Side-chain replacements in a nanobody against a RelE/ParE family toxin

The target is a RelE/ParE family toxin from a type II toxin-antitoxin system in Eubacteriales, and the sequence used here may cover just one domain. The site is mostly helical, with small and medium hydrophobic side chains set among charged and polar ones.

Target sequence: MKLRYTPEARADVREMLEYIRETLKNPLAANRIAARLLESCSRLKDQPLMGATLAEKVGRETDLRYLISGKHIVFYRVEDDAVSVIRILDGRTNYMRVLFHEQN

The binder is a nanobody of 118 residues, which starts as: QVQLVESGGGLVQPGGSLRLSCAASGFIFSESMMNWYRQVPGQGLEWVTSIMLFGIKNYADSVKGRFTVSRDNPKSTVSLQMNSLKPEDTGVYYCMAIQFRRRITRHWGQGTQVTVSS

Here is the predicted structure of the unmutated complex.
């Protein structure tokens, strides 16, 4: 299947790198975290159902699935010909607020 | 059959500029993270800069503001514009590609020599 990233997901990666670089003062660590996250996303091309359903986790109607990479959560949707990465958010934050306010 | 071929190295005076290029083949370039490393005499291998999918860039502090990395996906090339060069930038510069499939794999070029000296 094809793998696509929404503009918001691309911005999420950029913000994650900036935060890790500024906070840890370690650009190589930022690069390693990004590489592992992008590798996990790339596996969705072959295994689109490897993540869990978000609906069961939060008890709400949504077609989103998620997978965890380190301290981050990748939220994605399986579409007819592609997997769309919707958001990539820090699992220690109020990601539910961010996720459901931008759904439409 | 992955190949990475660096070019553009040479001798330049302090304060000068060079532009390195890395031509890639044998993999899906647009889906890769591209990196520049350098081997400085008397030191280990040092990370210089990275450019990811989407064009997201990251630089070592020692080169930030002086070096600019870019990629041209249609031509499968990554470039490093090096300005305000210093003698401590002398070294062999390597292009390195990271591929994302079921696992992370790394591929290295042969290197190109950059010498900053009077």
């Amino acid at each position: 299947m094809k793998l696509r990233y929404t503009p918001e997901a691309r911005a999420d990666v950029r913000e994650m790198l900036e935060y890790i670089r500024e906070t840890l003062k370690n650009p190589l660590a930022a690069n390693r975290i990004a590489a592992r996250l992008l590798e996990s996303c790339s596996r969705l091309k072959d295994q689109p159902l490897m993540g869990a359903t978000l609906a069961e986790k939060v008890g709400r109607e949504t077609d989103l699935r998620y997978l965890i990479s380190g301290k981050h959560i990748v939220f994605y949707r399986v579409e007819d010909d592609a997997v769309s990465v919707i958001r990539i958010l820090d699992g220690r934050t109020n990601y539910m607020r961010v996720l459901f306010h931008e759904q439409n | 059959q992955v190949q990475l071929v660096e070019s553009g190295g040479g001798l330049v005076q302090p304060g000068g500029s060079l532009r390195l290029s890395c031509a890639a083949s044998g993999f899906i370039f647009s889906e890769s993270m591209m990196n520049w490393y350098r081997q400085v005499p008397g030191q280990g291998l040092e990370w210089v800069t990275s450019i990811m999918l989407f064009g997201i860039k990251n630089y070592a502090d020692s080169v930030k503001g002086r070096f600019t990395v870019s990629r041209d996906n249609p031509k499968s090339t990554v470039s490093l514009q090096m300005n305000s060069l210093k003698p401590e930038d002398t070294g062999v510069y390597y292009c390195m590609a990271i591929q994302f499939r079921r696992r992370i794999t790394r591929h290295w070029g042969q290197g190109t020599q950059v010498t900053v000296s009077s």

Residues are numbered sequentially along each chain, without an antibody numbering scheme. All structures and outcomes here are computed predictions, untested by experiment.

In the starting model, the binder's CDR2 loop lies across the target's Y5, R10, V13, R14 and L17 and forms hydrogen bonds with R21 and N31. Its framework residue W47 rests against the target's P27 and L28, while CDR3 covers the target's A35, L38, E39 and S42. Each variant is made from the best design so far, called the baseline, and compared with it.

1. Is N58D likely to make the binder stickier toward the target? No, likely far less sticky. In CDR2, N58 hydrogen-bonds to the target's R21, N31 and P27 backbone, whereas the aspartate variant cannot be placed reliably. A negative charge might look attractive beside R21, but aspartate lacks the amide that donates hydrogen bonds, a plausible reason for the loss.

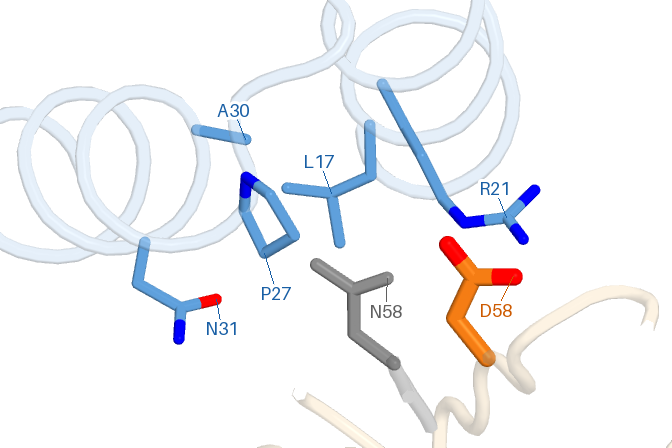
N58D beside the target's L17, R21, P27, A30 and N31, with the old side chain in gray, the new one in orange and target residues in blue. These views use one predicted model apiece and draw its polar contacts as dashes; some don't hold up in repeat predictions, and the text doesn't count them.

2. Is this binder improved by F54D? It appears not; predicted binding worsens sharply. F54, also in CDR2, lays its ring against the target's Y5 and R10. A short, charged aspartate probably cannot replace that broad nonpolar surface, and the binder's position becomes uncertain.

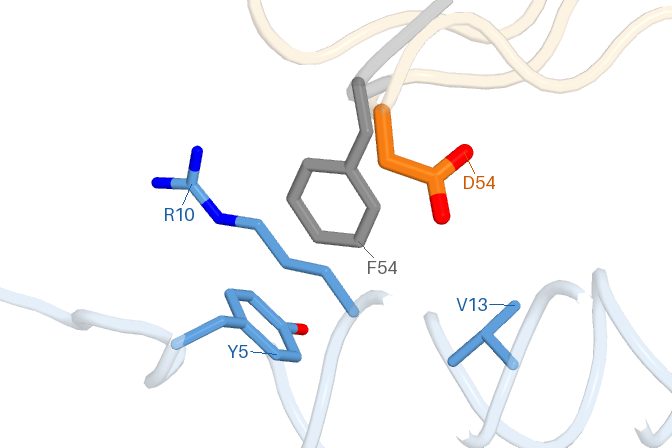
F54D, overlaid on the earlier design's pose, with the target's Y5, R10 and V13.

3. Is the F54L variant predicted to bind less well than the baseline? Yes, far less well. Leucine keeps the position hydrophobic, yet no dependable complex emerges. This suggests that the surface formed by the target's Y5 and R10 needs the size or flatness of a ring as well as its greasiness.

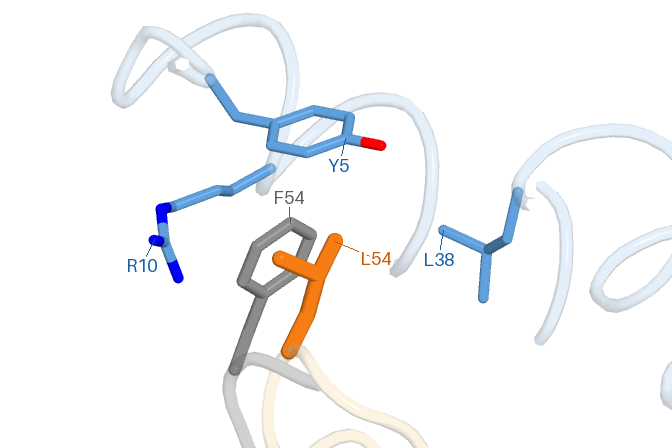
F54L with the target's Y5, R10 and L38.

4. Is predicted binding preserved, improved, or reduced following L53A? Reduced. L53 in CDR2 only grazes the target's L38, but trimming it to alanine leaves the docking in doubt. So light a contact hardly explains the result; the leucine may also help shape the loop beside the binder's F54.

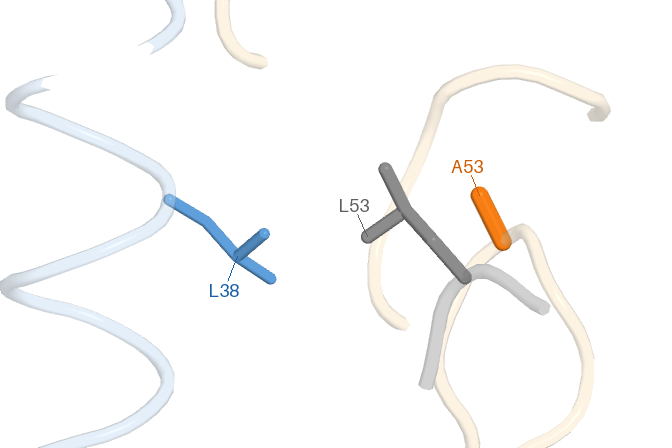
L53A with the target's L38.

5. What does F54E do to the binder's predicted affinity? It lowers it greatly. Glutamate is longer than aspartate and could in principle pair with the target's R10, but the model finds no convincing arrangement. The ring's contact with the target's Y5 and R10 seems worth more than a possible salt bridge.

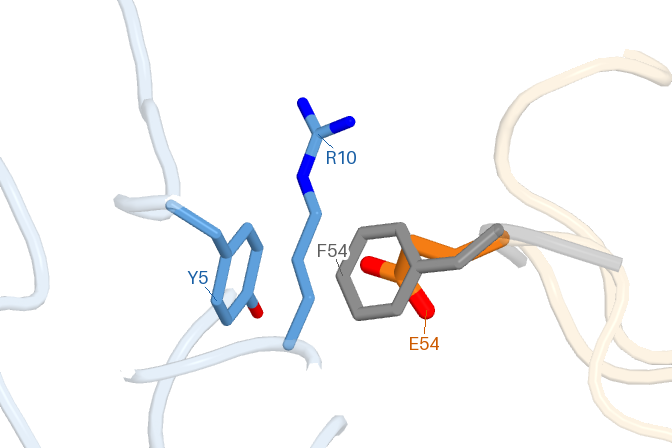
F54E, overlaid on the earlier design's pose, with the target's Y5 and R10.

6. Is R101T likely to make the binder stickier? No, binding is likely about the same. R101 in CDR3 sits near the target's K45, another positive charge, while threonine makes no lasting contact. Any repulsion relieved is apparently minor, and the starting design remains the baseline.

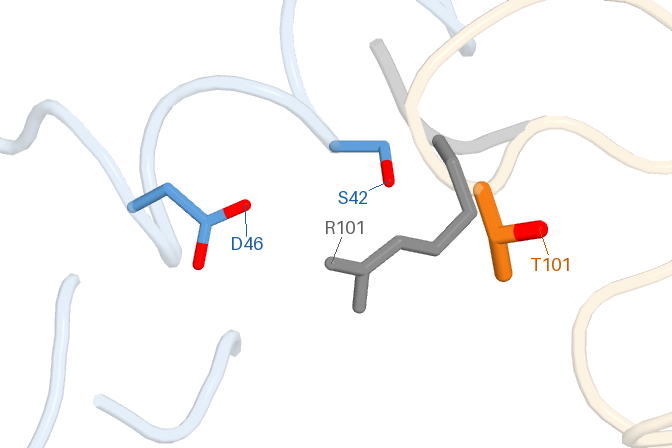
R101T with the target's S42 and D46.

7. Is this binder improved by I104W? It appears so, with a large gain in predicted binding. I104 in CDR3 touches the target's A35 and E39, and tryptophan keeps only the A35 contact. Elsewhere, the binder's M33, W47 and L53 gain contacts with the target's A35, N31 and L38, respectively, while its F100 loses contact with A35 and a backbone hydrogen bond to S42. The larger ring may work by changing how the whole binder sits. This variant becomes the baseline.

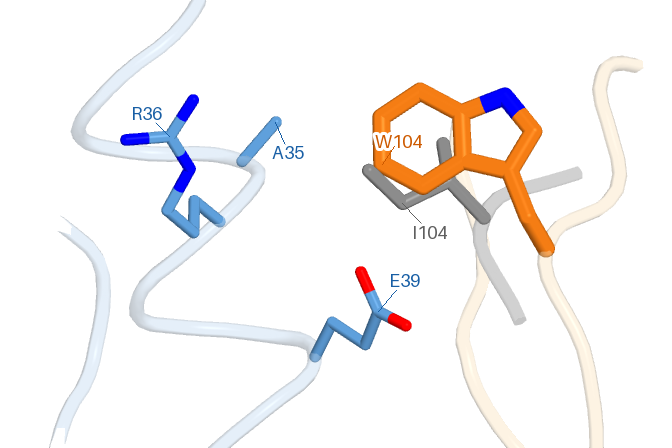
I104W with the target's A35, R36 and E39.

8. Is the F54Y variant expected to bind less well than the new baseline? Yes, far less well. F54 now nestles against the target's Y5, R10 and V13, and its backbone hydrogen-bonds to R14. Tyrosine adds only a hydroxyl, yet the binder no longer settles into a clear position. That group may be too bulky or too polar for the spot.

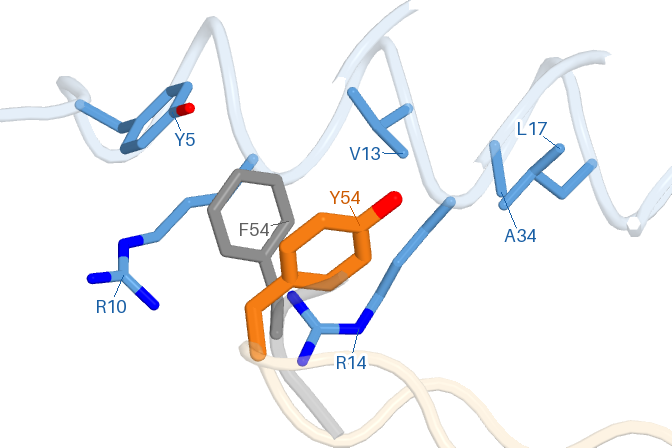
F54Y, overlaid on the earlier design's pose, with the target's Y5, R10, V13, R14, L17 and A34.

9. Is modelled binding preserved, improved, or reduced following N58D, now that W104 is present? Greatly reduced. The binder's N58 lies against the target's R21 and P27 and hydrogen-bonds to N31 and the P27 backbone. Aspartate again leaves the complex uncertain, so the gain in CDR3 does not seem to compensate for losing this amide.

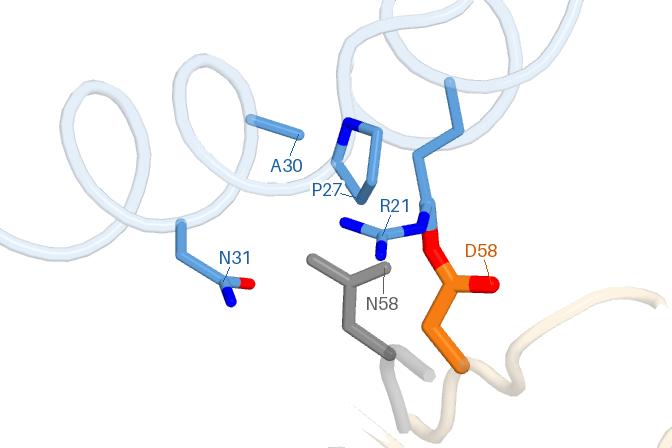
N58D with the target's R21, P27, A30 and N31.

10. What does Y59I do to the binder's predicted affinity? It raises it. Tyrosine and isoleucine at this CDR2 position both just brush the target's P27, so local contacts do not explain the gain. The effect may be indirect, since the binder's W104 now meets the target's E39 and hydrogen-bonds to it. Y59I joins I104W in the baseline.

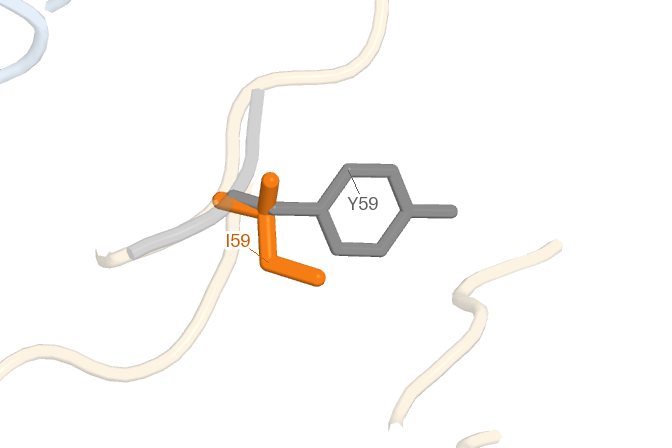
Y59I, with no target residue near enough to draw.

11. Is K57D likely to make the binder stickier? No, likely much less sticky. K57 in CDR2 makes only glancing contact with the target's R21, and D57 forms a backbone hydrogen bond to it. Both that bond and the charge reversal look helpful on paper, so the contacts leave this loss unexplained.

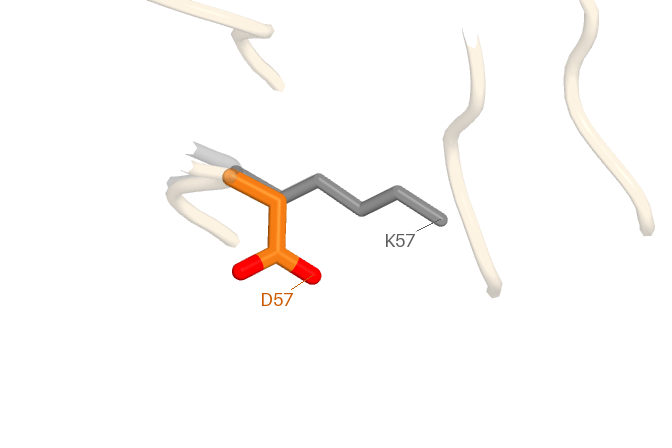
K57D, with no target residue close enough to show.

12. Is this binder improved by N58T? It appears not; predicted binding is much worse. Threonine is neutral and can donate a hydrogen bond, but the variant has no trustworthy placement. Its short, branched side chain probably cannot bridge the target's N31 and P27 backbone as asparagine does. Together with N58D, this points to a need for both the amide's reach and its chemistry.

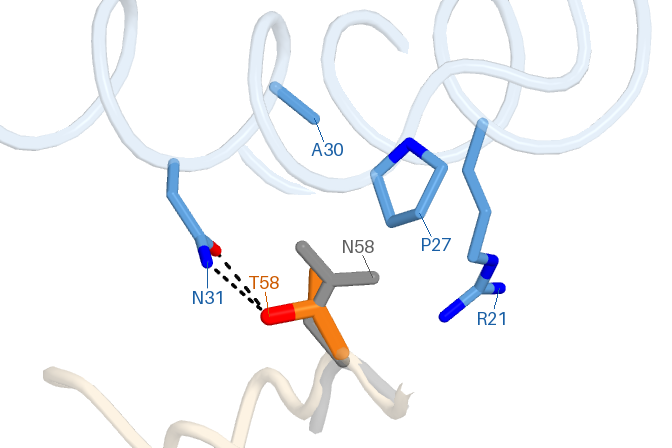
N58T with the target's R21, P27, A30 and N31.

13. Is the I98V variant predicted to bind less well than the baseline? No, about as well. Neither isoleucine nor the smaller valine at this CDR3 position makes consistent contact with the target, so there is probably little to lose. The baseline keeps I98.

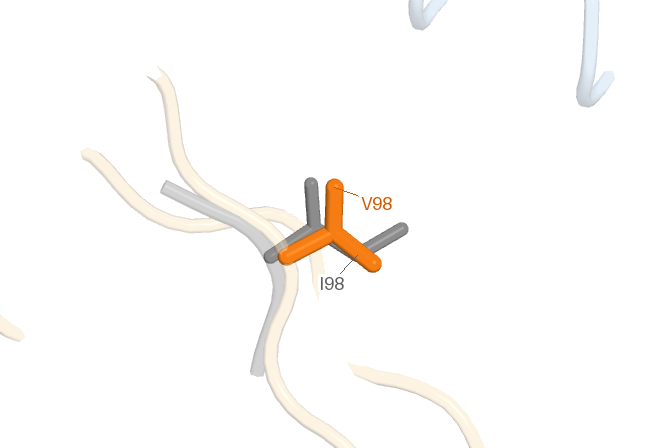
I98V, with no target residue within drawing distance.

14. Is predicted binding preserved, improved, or reduced following I98M? Improved. Methionine is longer and more flexible than isoleucine or valine, and it just reaches the target's A35. Meanwhile, the binder's L53 shifts its contact from the target's L38 to A34. The extra reach may help, as may a subtle resettling of the interface. I98M is carried into the baseline.

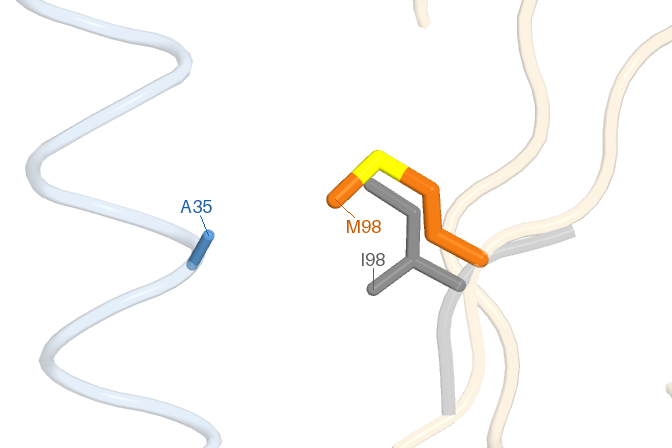
I98M with the target's A35.

15. What does M33L do to the binder's computed affinity? Nothing meaningful; it holds steady. In CDR1, methionine and leucine both lean on the target's A35 and L38, suggesting that either medium-sized hydrophobic side chain can cover this patch. The baseline retains M33.

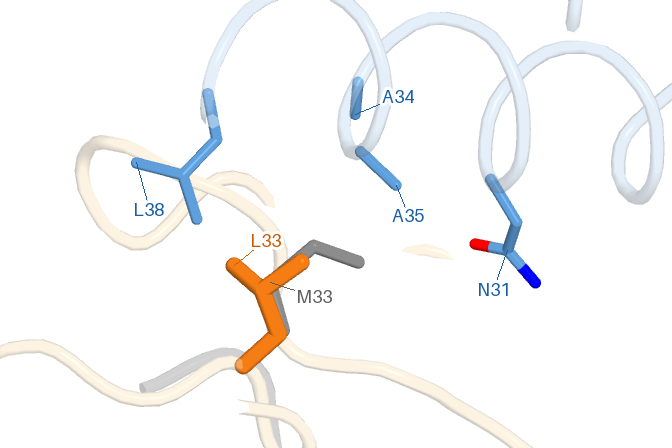
M33L with the target's N31, A34, A35 and L38.

16. Is F54Y likely to make the current baseline stickier? No, likely far less sticky. Phenylalanine still fits against the target's Y5, R10 and V13, and tyrosine again leaves the binding geometry unresolved. The same result on a different baseline strengthens the inference that this spot cannot accommodate the hydroxyl.

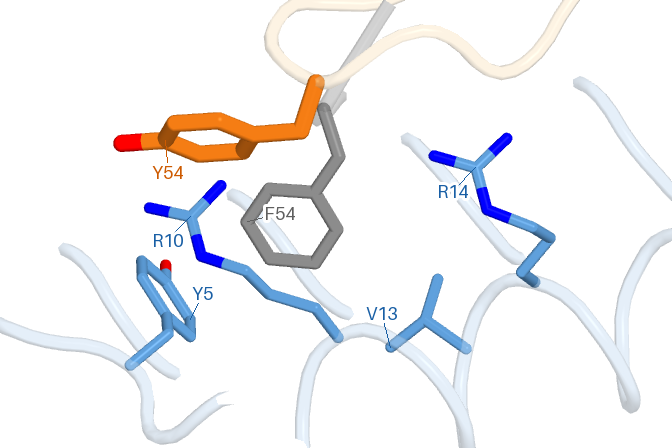
F54Y, overlaid on the earlier design's pose, with the target's Y5, R10, V13 and R14.

The best design is variant 14, which carries Y59I, I98M and I104W. It is predicted to bind far better than the starting nanobody, and its interface is modelled with confidence.

Final sequence: QVQLVESGGGLVQPGGSLRLSCAASGFIFSESMMNWYRQVPGQGLEWVTSIMLFGIKNIADSVKGRFTVSRDNPKSTVSLQMNSLKPEDTGVYYCMAMQFRRRWTRHWGQGTQVTVSS

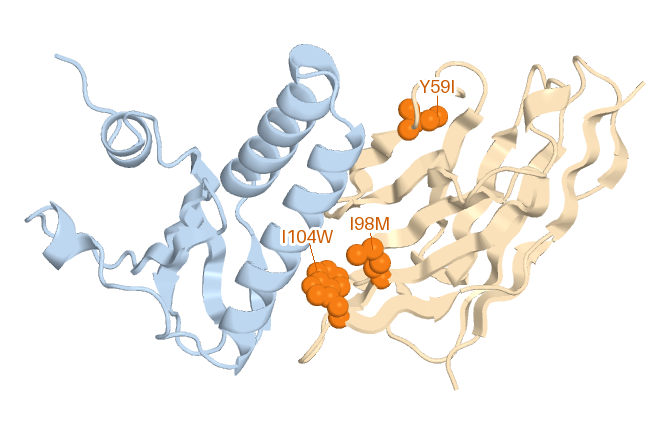
The whole final complex, with the target in pale blue, the binder in pale orange and the side chains from Y59I, I98M and I104W as orange spheres.

The predictions favor a binder whose CDR2 keeps phenylalanine at 54, against the target's Y5, R10 and V13, and asparagine at 58, hydrogen-bonded to the target's N31 and P27 backbone. Leucine does better than alanine at binder position 53. The binder's W47, S50, M52, I56 and F100 also line the final interface, and its K64 forms a salt bridge with the target's E22, though none of these is tested by replacement.

Along the target's A35, L38 and E39, the predictions favor generous hydrophobic coverage: tryptophan at binder position 104, which can also hydrogen-bond to E39, methionine at 98, and methionine or leucine at 33. They also prefer isoleucine to tyrosine at 59, although it hardly meets the target. They argue against acidic residues at binder positions 54, 57 and 58, however inviting the target's arginines look, and against even the modest replacements F54Y, F54L and N58T.